# A minibinder for a Rotaria UBC core domain

A methionine on a surface loop is the landmark of this site on the UBC core domain-containing protein from Rotaria. The 78-residue starting binder gathers side chains from two helices around it. No binding measurements enter this account: every structure and every effect is predicted.

Target sequence: MATSNRQVIRIQRDLTALEQNPLNFIQNLVLSVNEEGLQQITGVMLGPENSPYAGGYFRFVMTFPAAYPFKSPSFAFATAICHPNVHSGTGQTSDDILFTMWAPKITVSQVLESIHSLLSNPNYDTPIEAETMPDKSPEKAREWTLAFAQGP

Starting binder: VPPNFPKFSEKTLRRYEAIARQIIKFVIQDIPELEQEVKNSTDPEDIKEALEEIRAEEKQLKRLEKQLRRILAALAAQ

The methionine is the target's M101, met by binder residues Y16, I19, A20, I23 and L64. To one side, the binder's F8, S9 and T12 lie against the target's D125. To the other, binder D30 pairs with target K105, and binder E49 with target R6. Each step is compared with the template, meaning the best design up to that point.

## 1. R15S and L64M

With R15S in helix 1 and L64M in helix 2, the design is predicted to bind much more weakly. In the template, R15 only grazes the target's D96 and N123, while L64 rests against M101. The variant cannot be placed reliably on the target, so its contacts are unknown. Losing the charge, the branched leucine shape or both could be responsible. Neither change is kept.

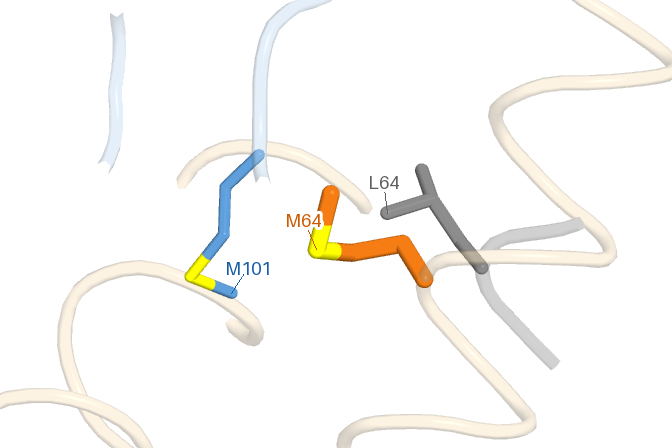
L64M beside target M101, with the old side chain in gray, the new one in orange and the target's residues in blue. Here and below, any dashes link polar atoms that lie close in one sampled model; the text follows the consensus of the predictions, so the two can differ.

## 2. F26Y and E53Q

Combining F26Y in helix 1 with E53Q in helix 2 leaves predicted binding about the same. F26 leans on the target's K105, whereas tyrosine only brushes K105 and Q110. Across the bundle, neutral Q53 settles against target F70 and P104, where glutamate has just a faint touch on F70 and K105. A small loss and a small gain may cancel. The template stands.

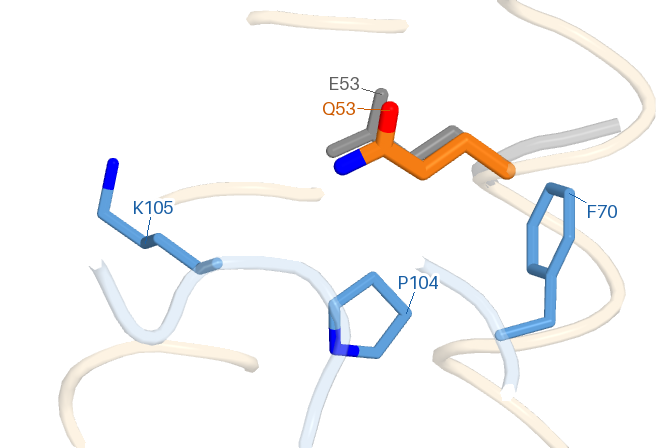
E53Q with target F70, P104 and K105.

## 3. F8P

F8P, in the loop before helix 1, gives a design predicted to bind far more weakly. The phenylalanine lies across the target's D125 and T126; with proline, no dependable arrangement of the complex emerges. Proline removes the large side chain and restricts the backbone, which may disturb the neighboring S9 and its hydrogen bonding to D125. F8 stays.

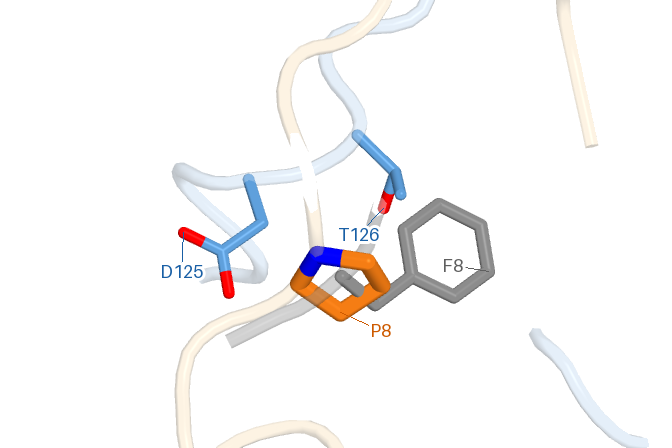
F8P near target D125 and T126.

## 4. E49R and E57V

After E49R and E57V, both in helix 2, the binder is predicted to bind much more weakly. E49 forms a salt bridge with the target's R6, and E57 sits against P104. The variant's position is too uncertain to read contacts from. Arginine facing arginine is a plausible problem, but valine is also a poorer helix former than glutamate, and the effects cannot be separated. Both changes are dropped.

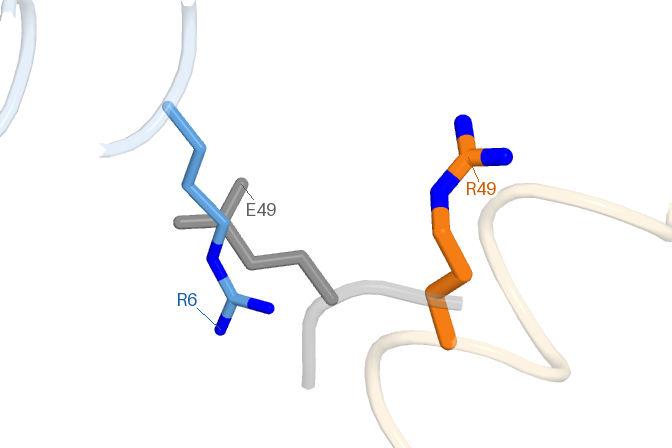
E49R opposite target R6.

## 5. L64Y

L64Y in helix 2 is predicted to bind more weakly. Tyrosine keeps the leucine's contact with target M101, reaches A103 and hydrogen-bonds to the backbone of W102. However, binder A20 and I23 lose touch with M101, and Y16 loses its hydrogen bond to target N123. The ring seems to disrupt the shared fit around the methionine, at a cost that new contacts do not repay. Leucine remains.

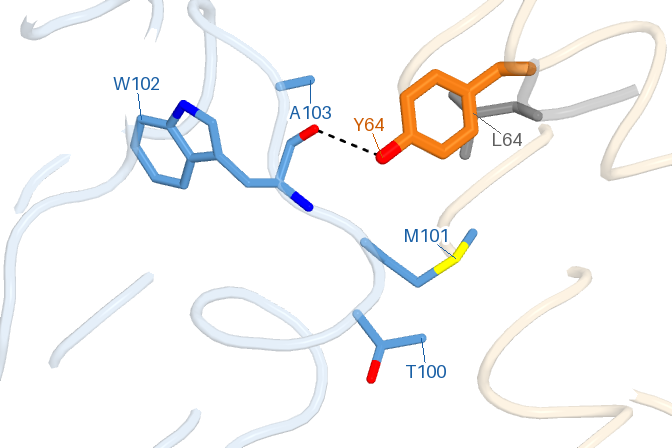
L64Y with target T100, M101, W102 and A103.

## 6. E45D

Shortening a helix 2 glutamate with E45D makes no appreciable difference to predicted binding. Neither side chain has a persistent contact with the target, and the negative charge is preserved, so there is little for the interface to register. The template keeps E45.

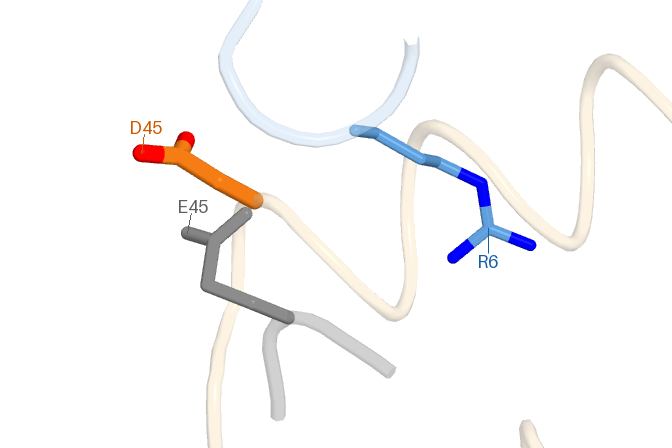
E45D shown with target R6.

## 7. F26M

The helix 1 change F26M is predicted to bind more tightly. Phenylalanine contacts the target's K105, while methionine contacts I106 as well. A flexible, unbranched hydrophobic chain may follow this loop better than a rigid ring, consistent with the marginal contact of tyrosine in step 2. Binder E33 also gains a salt bridge to K105. This design becomes the template.

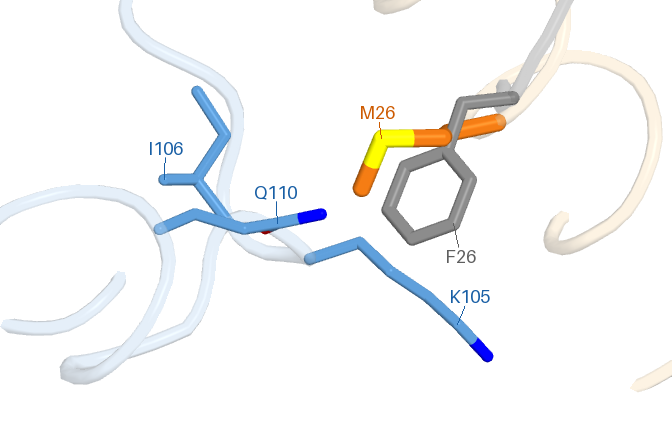
F26M with target K105, I106 and Q110.

## 8. E57Y

With E57Y in helix 2, the design is predicted to bind far more weakly. Tyrosine touches the target's P104 just as glutamate does, but binder M26 loses target I106, and binder Q60 no longer nestles against W102 and A103. The likely explanation is that the ring fits poorly here and unsettles its neighbors along the loop. E57 is retained.

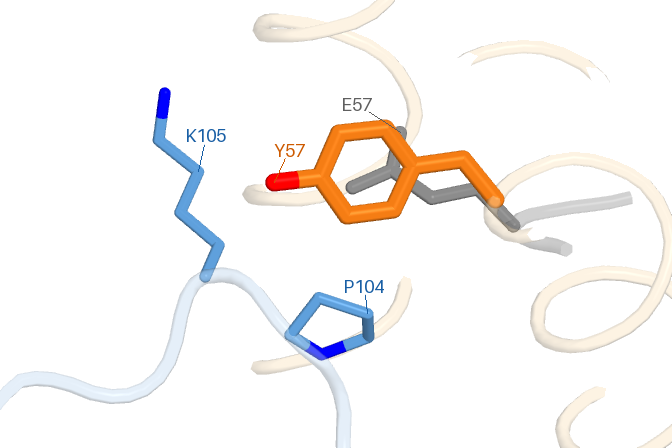
E57Y beside target P104 and K105.

## 9. R15Y

R15Y, in helix 1, is predicted to bind more weakly. In the present template, R15 forms a salt bridge with the target's D95; tyrosine finds no lasting partner. Binder Y16 shifts from target D95 and I97 toward D96, and binder T12 loses its hydrogen bond to N123. Removing a positive charge beside the target's aspartates probably accounts for the decline. The change is set aside.

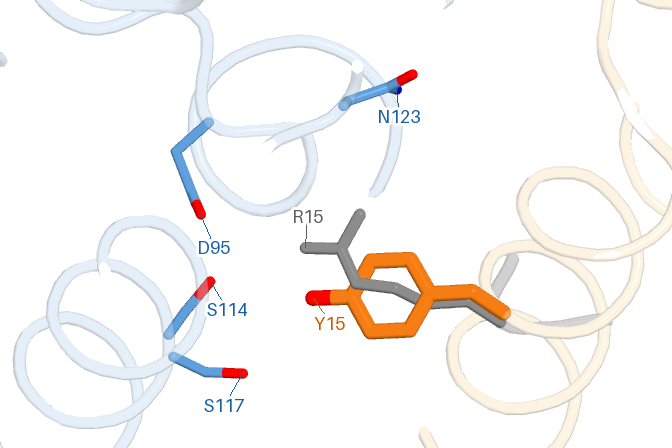
R15Y with target D95, S114, S117 and N123.

## 10. R15K

Predicted binding holds level with R15K. Lysine preserves the salt bridge to the target's D95, supporting the inference that this position needs positive charge more than arginine's particular shape. Binder E33 loses its salt bridge to target K105 without an evident net penalty. The template continues with arginine.

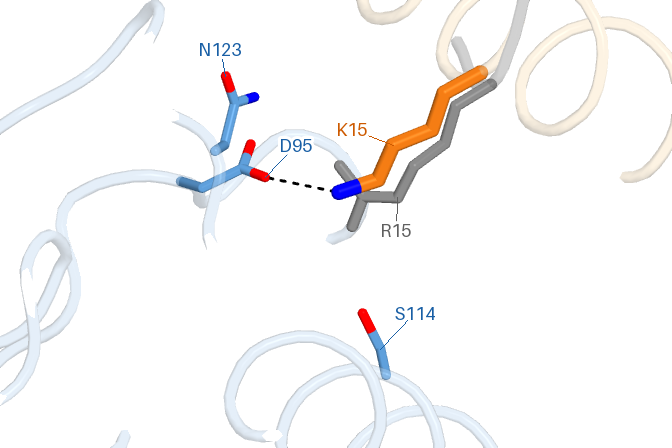
R15K with target D95, S114 and N123.

## 11. A20R and Q60M

Together, A20R in helix 1 and Q60M in helix 2 are predicted to bind more weakly. R20 keeps the alanine's contact with target M101 and adds a salt bridge to D96. M60 still touches A103, but gives up the glutamine's contact with W102, including a hydrogen bond to its backbone. The new salt bridge is not enough to make the pair favorable, though neither change can be singled out. Neither carries forward.

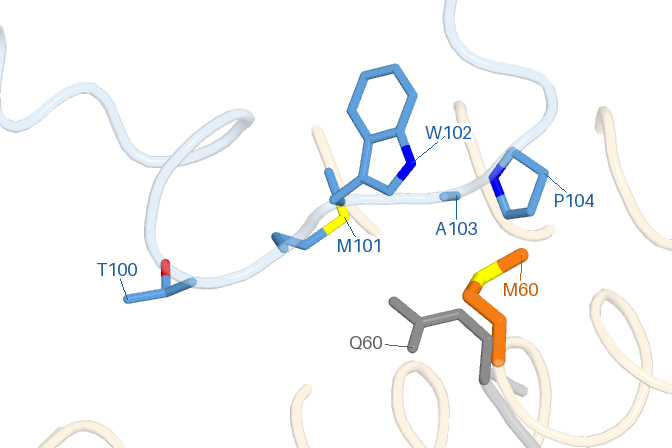
Q60M along the target loop from T100 to P104.

## 12. D30L and E33D

The helix 1 pair D30L and E33D yields a binder predicted to bind much more weakly. In the template, D30 and E33 form salt bridges with the target's K105. Leucine touches the lysine but cannot complement its charge, and the shorter D33 falls out of contact. Binder E53 turns to K105 instead and leaves F70, while R15 loses target D95. Since the E33 bridge disappears harmlessly in step 10, D30L is the likelier cause, though it is not tested alone. The template is unchanged.

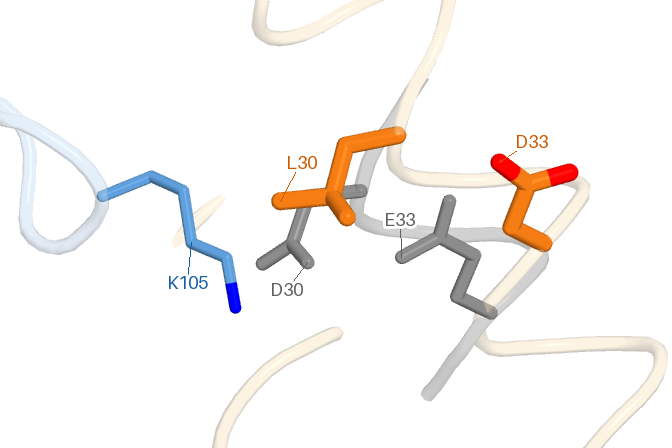
D30L and E33D around target K105.

## 13. E49D and Q60A

With E49D and Q60A in helix 2, the design is predicted to bind more tightly. D49 still touches the target's R6 but loses the salt bridge. A60 keeps contact with A103 and gives up W102, hydrogen bond included. Meanwhile, binder Y16 moves from target D95 and I97 to D96, and binder T12 settles against D125.

The local losses do not explain the gain. Smaller side chains may let the binder seat better, and alanine favors a helix, but the credit belongs to the pair. Both changes enter the template.

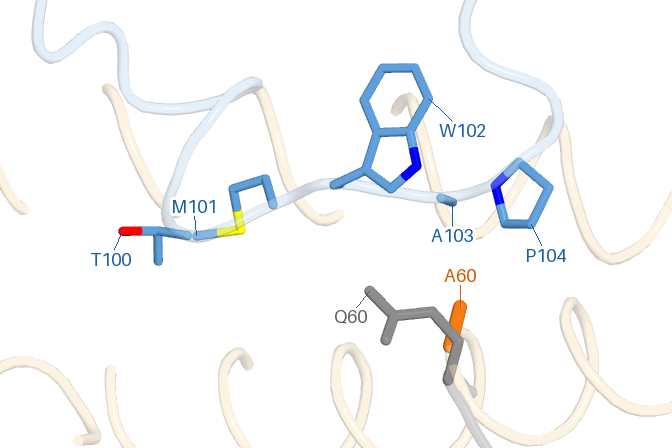
Q60A along the target loop from T100 to P104.

## 14. E52K and A56L

Introducing E52K and A56L in helix 2 gives a design predicted to bind more weakly. Both positions contact the target's F70 before and after. The differences appear farther off, where binder Y16 swaps target D96 for D95 and binder T12 loses its snug fit against D125. Added bulk at 56 or reversed charge at 52 may shift the binder's seating. Both changes are discarded.

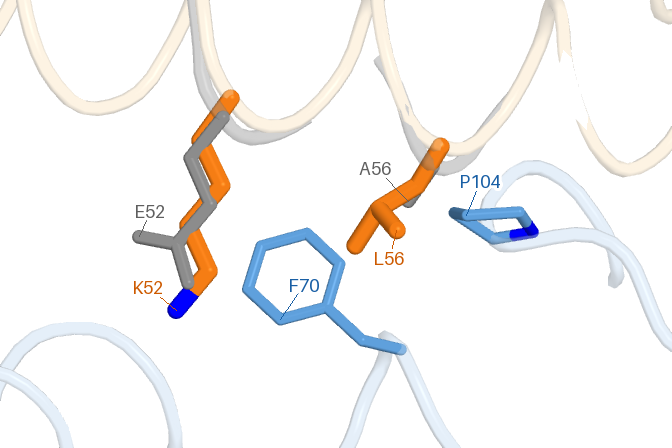
A56L and E52K with target F70 and P104.

## 15. F8M and Q67H

F8M in the leading loop and Q67H in helix 2 have little combined effect on predicted binding. Methionine only skims the target's D125 and T126. Histidine loses the glutamine's hydrogen bond to the T100 backbone, retaining a light touch on T100 and M101. Close aromatic contact at position 8 therefore looks dispensable, which points toward backbone restriction as the trouble in step 3. The template stays as it is.

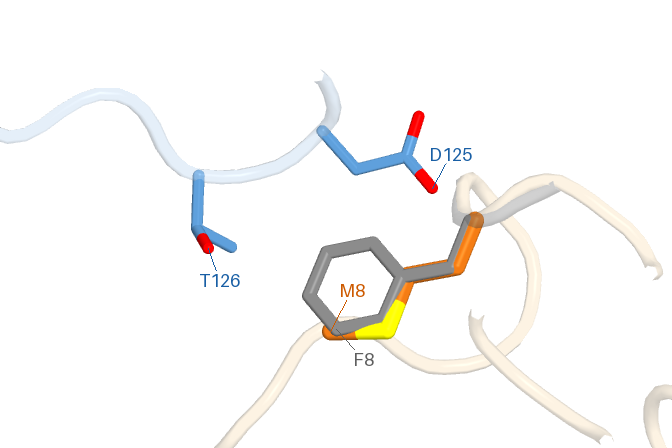
F8M near target D125 and T126.

## 16. I23T

I23T in helix 1 is predicted to bind more weakly. Isoleucine spans the target's M101 and I106, while the smaller, polar threonine reaches only I106. A new salt bridge from binder E37 to target R6 does not compensate. The position appears to need enough hydrophobic bulk to cover both residues, and I23 is kept.

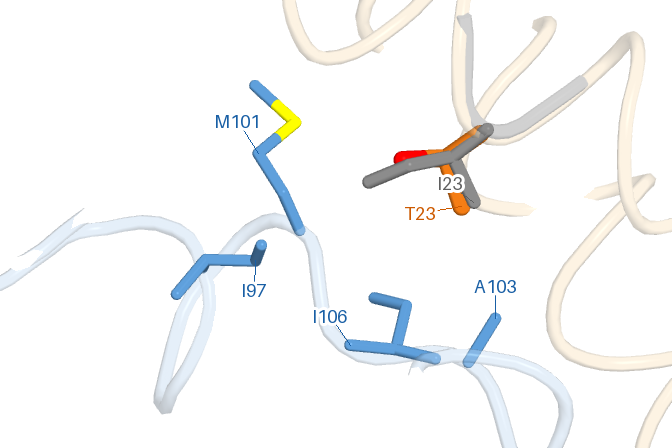
I23T with target I97, M101, A103 and I106.

## 17. A20L

For A20L in helix 1, the binding prediction is essentially unchanged. Leucine meets the target's M101 as alanine does, so there seems to be room for a larger side chain. Elsewhere, binder P3, T12 and R15 lose their links to target T100, N123 and D95, respectively. The contacts do not explain why this costs so little. Alanine stays.

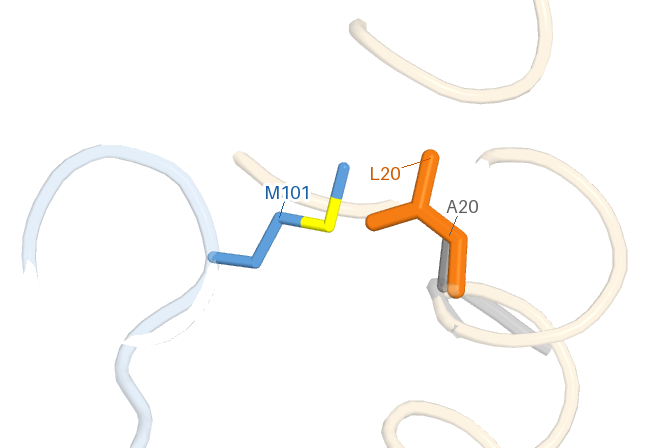
A20L beside target M101.

## 18. S9T and Q78L

S9T in the leading loop and Q78L at the C-terminus are predicted to bind about as tightly as the template. Threonine preserves serine's backbone and side-chain hydrogen bonding to the target's D125 and adds some nonpolar contact, while binder Y16 loses its hydrogen bond to D96. Position 78 stays off the interface. Either hydroxyl residue seems to serve at 9, and neither change is adopted.

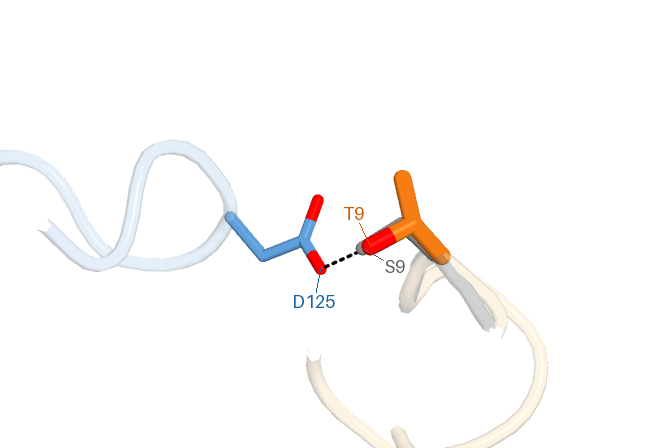
S9T with target D125.

## 19. T12H

With T12H in helix 1, the binder is predicted to bind more weakly. Threonine hydrogen-bonds to the target's N123 and D125. Histidine engages N123 but abandons D125, and binder Y16 loses its own hydrogen bond to N123. A compact hydroxyl side chain probably fits this polar network better than a ring. T12 remains.

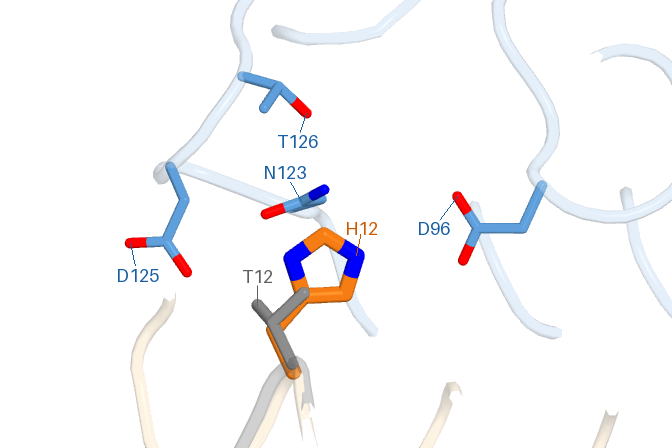
T12H with target D96, N123, D125 and T126.

## The resulting design

The best design is the template from step 13, carrying F26M, E49D and Q60A. It is predicted to bind much more tightly than the starting binder, and its interface is modelled with confidence.

Final binder: VPPNFPKFSEKTLRRYEAIARQIIKMVIQDIPELEQEVKNSTDPEDIKDALEEIRAEEKALKRLEKQLRRILAALAAQ

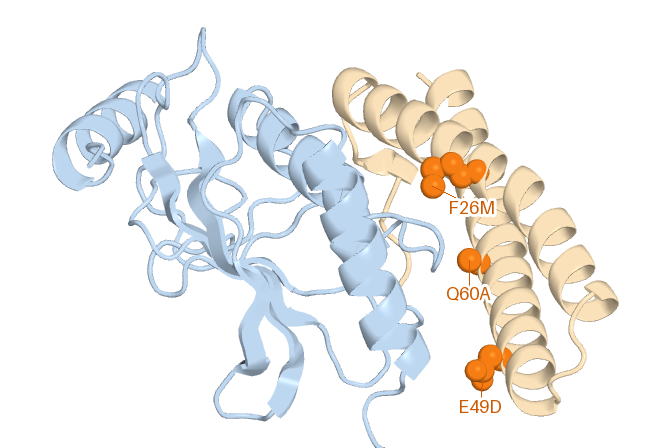
The whole final complex, with the target in pale blue, the binder in pale orange and the side chains that differ from the start as orange spheres.

## What this target wants

The predictions favor a close hydrophobic fit around target M101, supplied by binder Y16, I19, A20, I23 and L64. Isoleucine does better than threonine at 23, and leucine better than tyrosine at 64, while 20 accepts alanine or leucine. At 26, flexible methionine is preferred beside target K105; in the final model it also reaches Q110.

Around this center, they favor complementary charges and small hydrogen-bonding groups. That means arginine or lysine at binder position 15 for target D95, an acid at 30 for K105, serine or threonine at 9 for D125, and threonine at 12 for N123 and D125. Along helix 2, D49 with A60 is favored as a pair, with binder E53 bridging to target R6 and binder R63 hydrogen-bonding to the backbone of T100 and W102.

The predictions argue against proline at 8 and against rings at 12, 15, 57 and 64. They also disfavor the pairs R15S with L64M, E49R with E57V, A20R with Q60M, D30L with E33D, and E52K with A56L, without isolating a cause in any of them. Throughout, preserving the fit of neighboring residues appears to matter more than adding a contact.